The target is a bacterial serine--glyoxylate aminotransferase.

Target sequence: MKEALILLKEEGLDQVFARHRQLAEATRKAVQGWNLEMNALHSHEFSDSLTAVRMPEGHDADQFRKVVLENFNVSLGNGLGKIQGKVFRIGHLGDFNAPMLLGTLGAIEMGLELAGVPFKPEGVRAAMDELVKD

Starting minibinder: MIEEVRKYLEEKYGKDPEGLKVVNMVIKTLNEFNEEHIKKHGKPASPEEMYNRLLEVEKDIDNEPVQFAFMGIAADAYFMLLLLDALANS

This is the structural model for those sequences.
Amino acid sequence: MKEALILLKEEGLDQVFARHRQLAEATRKAVQGWNLEMNALHSHEFSDSLTAVRMPEGHDADQFRKVVLENFNVSLGNGLGKIQGKVFRIGHLGDFNAPMLLGTLGAIEMGLELAGVPFKPEGVRAAMDELVKD
Amino acid sequence: MIEEVRKYLEEKYGKDPEGLKVVNMVIKTLNEFNEEHIKKHGKPASPEEMYNRLLEVEKDIDNEPVQFAFMGIAADAYFMLLLLDALANS
């Protein structure tokens, strides 16, 4: 009884981890397609739960977050302490799916346009390409 | 619960000594906070309460590369805490 339940939960965990990793990779592909900078120790050590995006010089991340929130009702995370105003966070954890991610990425891309942040408009397409591979 | 989080984070980040240092920071924070919480409230902290404590620690990190690593690793810890909590309640 207990062993069968553990095996079932472990099978579900593998699928949860795989989907979580796929959503994270799609998010990173979007940031790359925007030609924006991500922060990580190494590329293979990226979090599968959160992507931190560095704002270009001259652009405040908290002002950008306000544009996205006020125009599209999407709340992005902020930098804390020494990096306040320098980065925003895209969360991709929990009960999350591809349509919800694309909605968030679309709101970010529209926000980049409205806020006048330099970017390439290839991010959402790149994320979609990643999401259909598996 | 926290030991399962440690195993997951060590598997993912443990080949990099700098990454492992940050993993140890996250796990130490979780263990200390949870022990404090149990003493004060008679029960373990929730995943959200644990993550909020990690954010308090993140805020005070002076080294930007360490702070960015902590940010991502703490988010991975939170994901695992939520998952383990959901499984325990299923």

All structures and binding effects described here come from computer prediction, not laboratory testing.

Round 1 makes Glu35Ala in the binder's helix 2, where the glutamate has no steady target contact. Is this bad news for predicted binding?

Result: No, it is roughly neutral. Alanine makes no steady contact either, which probably explains the indifference. The starting design remains the template, the best design so far, on which each round builds.

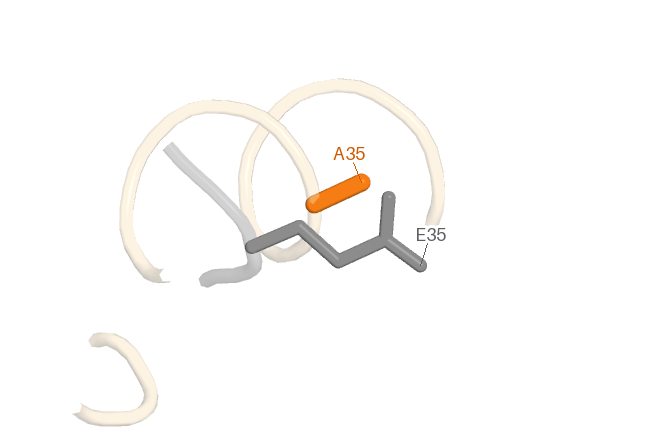
Glu35Ala, with no target residue close enough to draw; close-ups show old side chains in gray, new ones in orange and target residues in blue. Here and below, any dashes link polar atoms that lie close in one sampled model; the discussion ignores those that don't recur across predictions.

Round 2 pairs Asp16His with Ala69Arg. The binder's Asp16, in a loop, lies against the target's like-charged Glu45, while Ala69 in helix 4 touches the target's Leu41. Is predicted binding preserved, improved or reduced?

Result: Improved, and both edits enter the template. His16 rests against the target's His44, and Arg69 forms a salt bridge with Glu45. Trading repulsion for attraction near Glu45 is a likely reason, though neither edit can be credited alone.

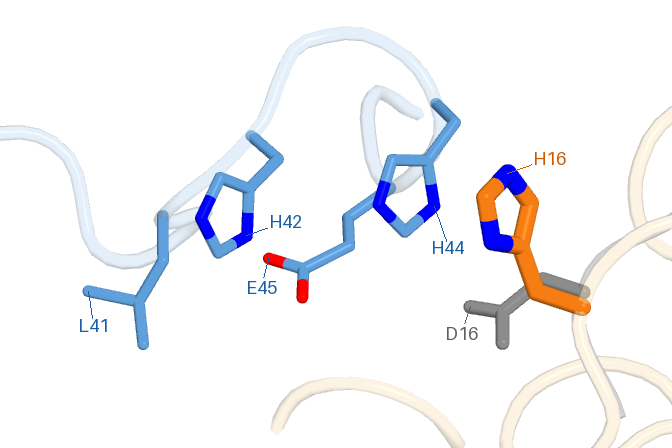
Asp16His beside target Leu41, His42, His44 and Glu45.

Round 3 combines Tyr8Phe in helix 1 with Leu87Glu in helix 4. Tyr8 leans on the target's Phe17, and Leu87 on its Lys9 and Leu13. Do the edits compromise predicted binding relative to the template?

Result: Yes, and both are dropped. Phe8 keeps its contact, but Glu87 only grazes Lys9 and Leu13. Lost hydrophobic packing may be the cost, with no salt bridge to Lys9 in return.

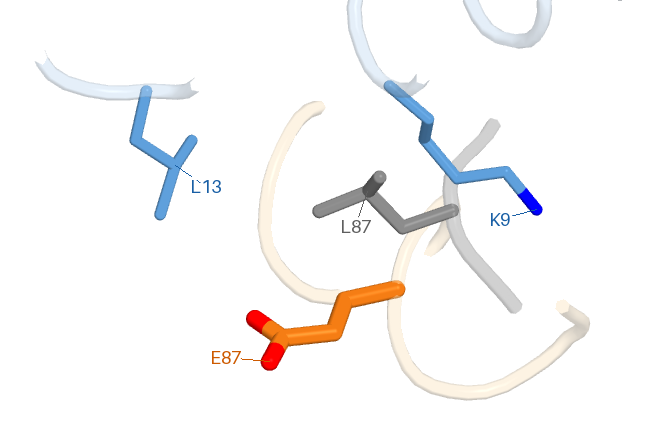
Leu87Glu with target Lys9 and Leu13.

Round 4 makes Glu64Tyr and Phe79Met, both in helix 4. Glu64 forms salt bridges with the target's Arg54 and Lys86 and touches Ile83, while Phe79 nestles among its Val16, Phe17, His20 and Leu93. Would you expect a looser hold?

Result: Yes, the modelled hold loosens, so the template stands. Tyr64 keeps only Ile83, and Met79 loses Val16 and Leu93. Either the missing charge pairs or a poorer fit without the ring could be responsible.

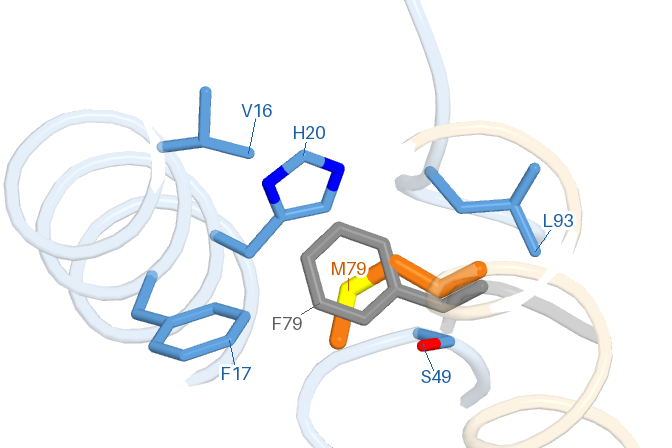
Phe79Met among target Val16, Phe17, His20 and Leu93.

Round 5 tries Glu58Arg with Phe79Ala. Glu58, in helix 3, makes a salt bridge to the target's Arg89, and Phe79 fills the largely hydrophobic patch just described. Does this spell trouble for predicted binding?

Result: Yes, it suffers badly, and neither edit is kept. The binder cannot be placed reliably, so its contacts are unknown. Plausibly, arginine repels Arg89 and alanine leaves the patch unfilled.

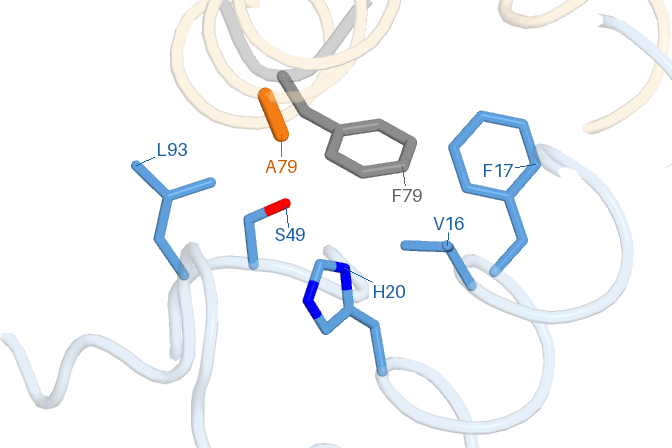
Phe79Ala at the site of target Val16, Phe17, His20 and Leu93.

Round 6 makes Asp76His in helix 4. The aspartate hydrogen-bonds to the target's Ser47 and Ser49 and to the backbone of Asp48 and Ser49. Does predicted binding hold steady, rise or fall?

Result: It falls sharply, and Asp76 stays. Histidine merely brushes the target's Phe17, Asp48 and Ser49, and the hydrogen bonds vanish. A compact carboxylate can accept several such bonds from this loop, which the bulkier ring apparently cannot reproduce.

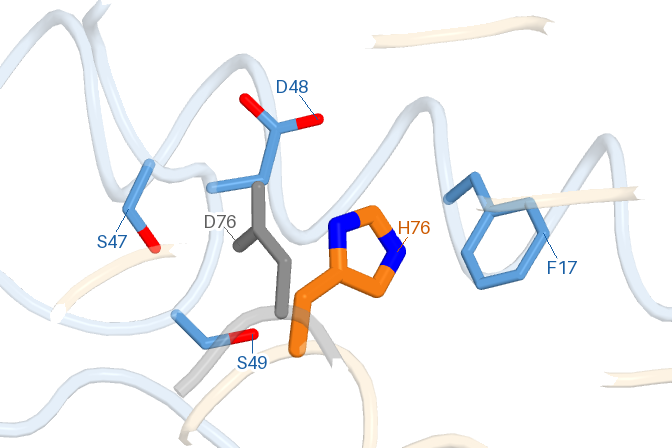
Asp76His near target Phe17, Ser47, Asp48 and Ser49.

Round 7 joins Ala75Thr and Tyr78Ile in helix 4. Ala75 sits against the target's Ser49 and Leu50, and Tyr78 against its Leu93. Is predicted binding compromised?

Result: Yes, severely, and both are discarded. Thr75 keeps the same neighbors, while Ile78 has no steady target contact. Threonine may crowd a tight spot, and both new residues branch near the backbone, which suits helices poorly.

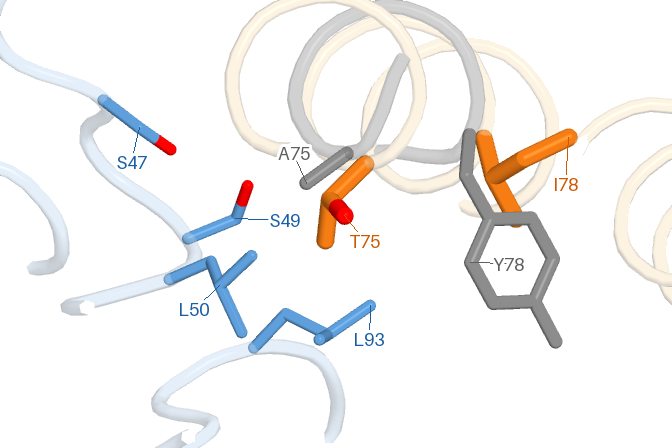
Ala75Thr and Tyr78Ile with target Ser47, Ser49, Leu50 and Leu93.

Round 8 makes Lys59Tyr and Phe79Arg. Lys59, in helix 3, skims the target's Leu80 and Gly81, while Phe79 occupies its patch around Phe17. Should the binder's grip slacken?

Result: Yes, the predicted grip is far weaker, leaving the template unchanged. Tyr59 settles against Leu80 and Gly81, and Arg79 hydrogen-bonds to His20 but loses Val16. Placing a charge among hydrophobic residues probably costs more than that bond repays, though Tyr59 may share the blame.

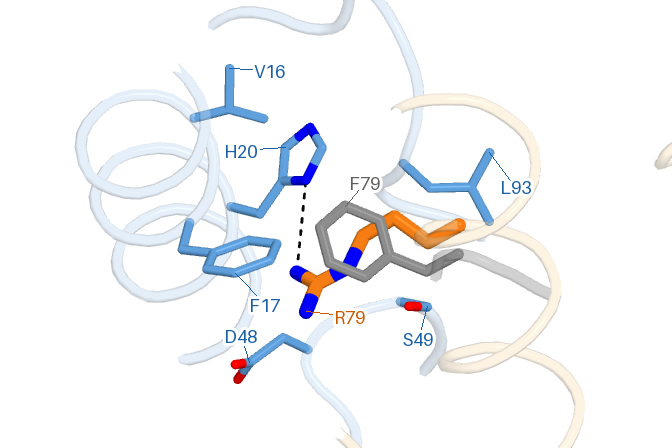
Phe79Arg among target Val16, Phe17, His20 and Leu93.

Round 9 makes Phe68Ser in helix 4, where the ring contacts the target's Asn39, Arg54, Ile83 and Val87. Is that bad news for predicted binding?

Result: No, good news: it rises, and Ser68 joins the template. Serine gives up the packing and hydrogen-bonds to Asn39. A small polar group may suit this partly polar spot better. The contacts do not fully explain the gain, since the binder's Glu64 also loses its bridge to the target's Arg54.

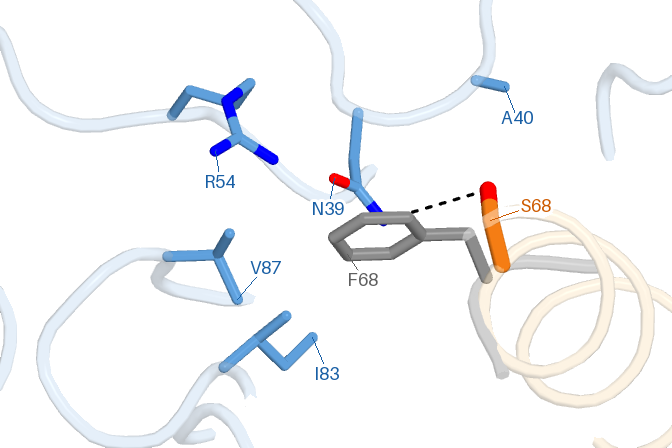
Phe68Ser beside target Asn39, Arg54, Ile83 and Val87.

Round 10 combines Gly19Thr and Lys59Ala. Gly19, in helix 2, has no steady target contact, and Lys59 now rests on the target's Leu80. Is predicted binding maintained, strengthened or weakened?

Result: Strengthened, and both edits are carried forward. Thr19 lightly touches the target's His44 and Glu45, and Ala59 its Leu80 and Gly81. Elsewhere, the binder's Tyr13 regains a hydrogen bond to the backbone of target Phe46. Such faint new contacts explain little; replacing flexible glycine or trimming the lysine might help the binder settle.

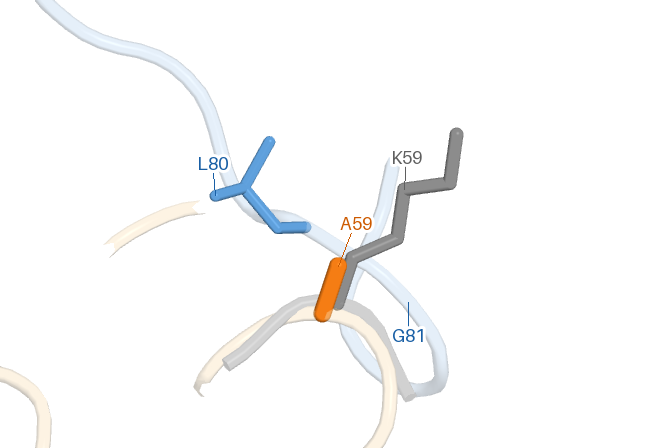
Lys59Ala near target Leu80 and Gly81.

Round 11 makes Ile61Tyr in a binder loop that just reaches the target's Lys82. Does this set predicted binding back relative to the template?

Result: No, it about matches the template, which keeps Ile61. Tyrosine hardly meets Lys82 either, suggesting that this position contributes little.

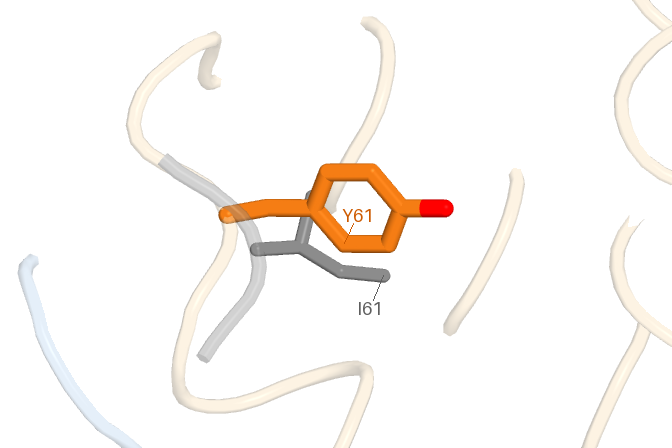
Ile61Tyr, with no target residue near enough to draw.

Round 12 pairs Glu58Leu with Gln67Lys. Glu58 bridges to the target's Arg89, while Gln67 in helix 4 touches its Ile83 and hydrogen-bonds to the Leu80 backbone. Would you expect the hold to loosen?

Result: Yes, it loosens in the prediction, and neither edit is adopted. Lys67 preserves both interactions, whereas Leu58 exchanges the salt bridge for contact with Leu80. That exchange is the likelier cause.

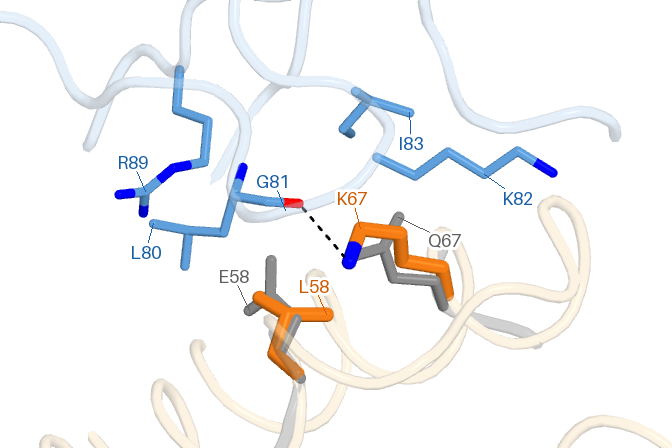
Gln67Lys and Glu58Leu with target Leu80, Ile83 and Arg89.

Round 13 makes Lys12Arg and Glu58Phe. Lys12, in helix 1, pairs with the target's Asp48, as Glu58 does with its Arg89. Is this a setback for predicted binding?

Result: Yes, it suffers, and the template stands. Arg12 retains the salt bridge and hydrogen-bonds to the target's Phe46 backbone, while Phe58 lies against Leu80 and Ile83. Again, added packing seems unable to replace the bridge to Arg89.

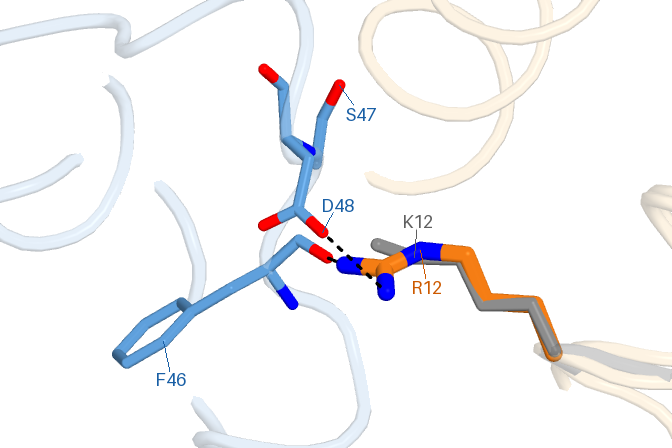
Lys12Arg beside target Phe46, Ser47 and Asp48.

Round 14 makes Glu64Asp and Met71Phe in helix 4. Glu64 now touches only the target's Ile83, and Met71 lies over its Leu50 and Arg89. Is predicted binding preserved, improved or reduced?

Result: Greatly reduced, so both are rejected. Asp64 bridges to the target's Lys82, and Phe71 adds Ala52 to its neighbors, but the binder's Gln67 and Tyr78 lose their packing. The rigid ring may shift the helix where flexible methionine fits, although Asp64 could also contribute.

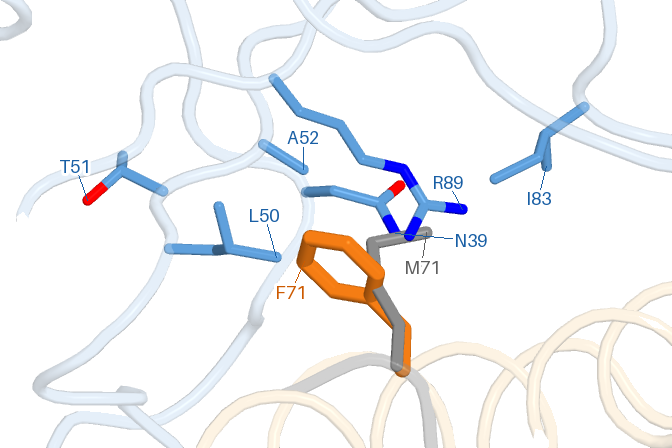
Met71Phe near target Leu50, Ala52 and Arg89.

Round 15 makes Tyr78Met alone, replacing the ring that rests on the target's Leu93. Does it compromise predicted binding?

Result: No, the two designs are about level, and Tyr78 stays. Methionine only grazes Leu93, so close contact there seems dispensable. Round 7's decline therefore more likely reflects Thr75 or isoleucine's shape.

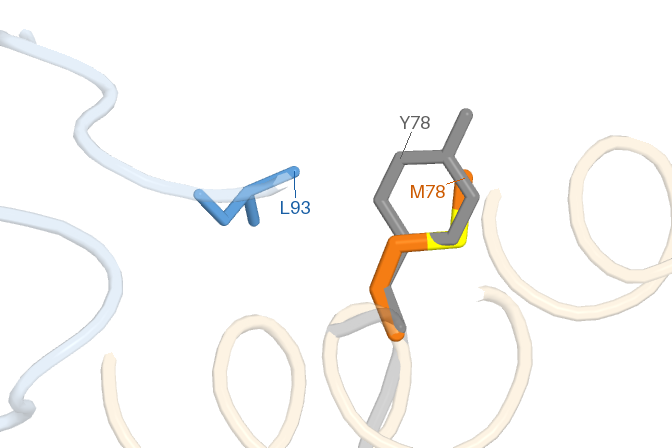
Tyr78Met beside target Leu93.

Round 16 combines Ala59Met and Arg69Glu. Ala59 is in slight contact with the target's Leu80 and Gly81, and Arg69 forms a salt bridge with its Glu45. Would you expect a weaker hold?

Result: Yes, the computed hold weakens, and both edits are dropped. Met59 leans on Leu80, while Glu69 puts a negative charge beside Glu45. Repulsion is the likely cause, consistent with round 2, though Met59's share is unknown.

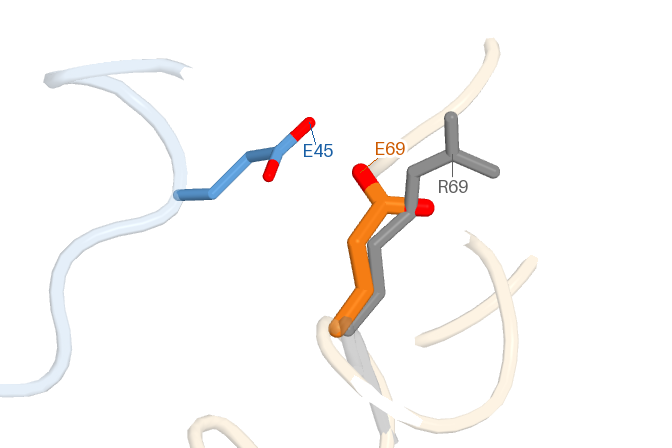
Arg69Glu beside target Glu45.

The best design is the template from round 10, carrying Asp16His, Gly19Thr, Lys59Ala, Phe68Ser and Ala69Arg. It is predicted to bind far better than the start, with a confidently modelled interface.

Final sequence: MIEEVRKYLEEKYGKHPETLKVVNMVIKTLNEFNEEHIKKHGKPASPEEMYNRLLEVEADIDNEPVQSRFMGIAADAYFMLLLLDALANS

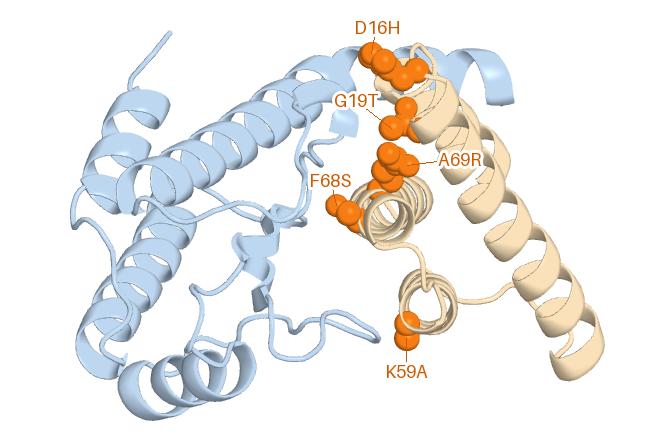
The final complex, with the target pale blue, the binder pale orange and side chains that differ from the start as orange spheres.

Against this target, the predictions favor an interface carried by the binder's helix 4. The clearest single-edit evidence supports Asp76 for hydrogen bonding to the target's Ser47–Ser49 loop, and a small polar serine at 68 facing its Asn39.

Paired edits suggest keeping Phe79 in the target's Phe17 patch, Leu87 by its Lys9, flexible Met71 over its Leu50, and small Ala75. They also favor complementary charges: Glu58 opposite the target's Arg89 and Arg69 opposite its Glu45. Binder positions 35, 61 and 78 tolerate the single edits tried.

The predictions argue against acids at binder positions 16 and 69, charges at 79 and 87, and extra bulk at 71, 75 or 76. They also discourage trading the Glu58 salt bridge for hydrophobic contact.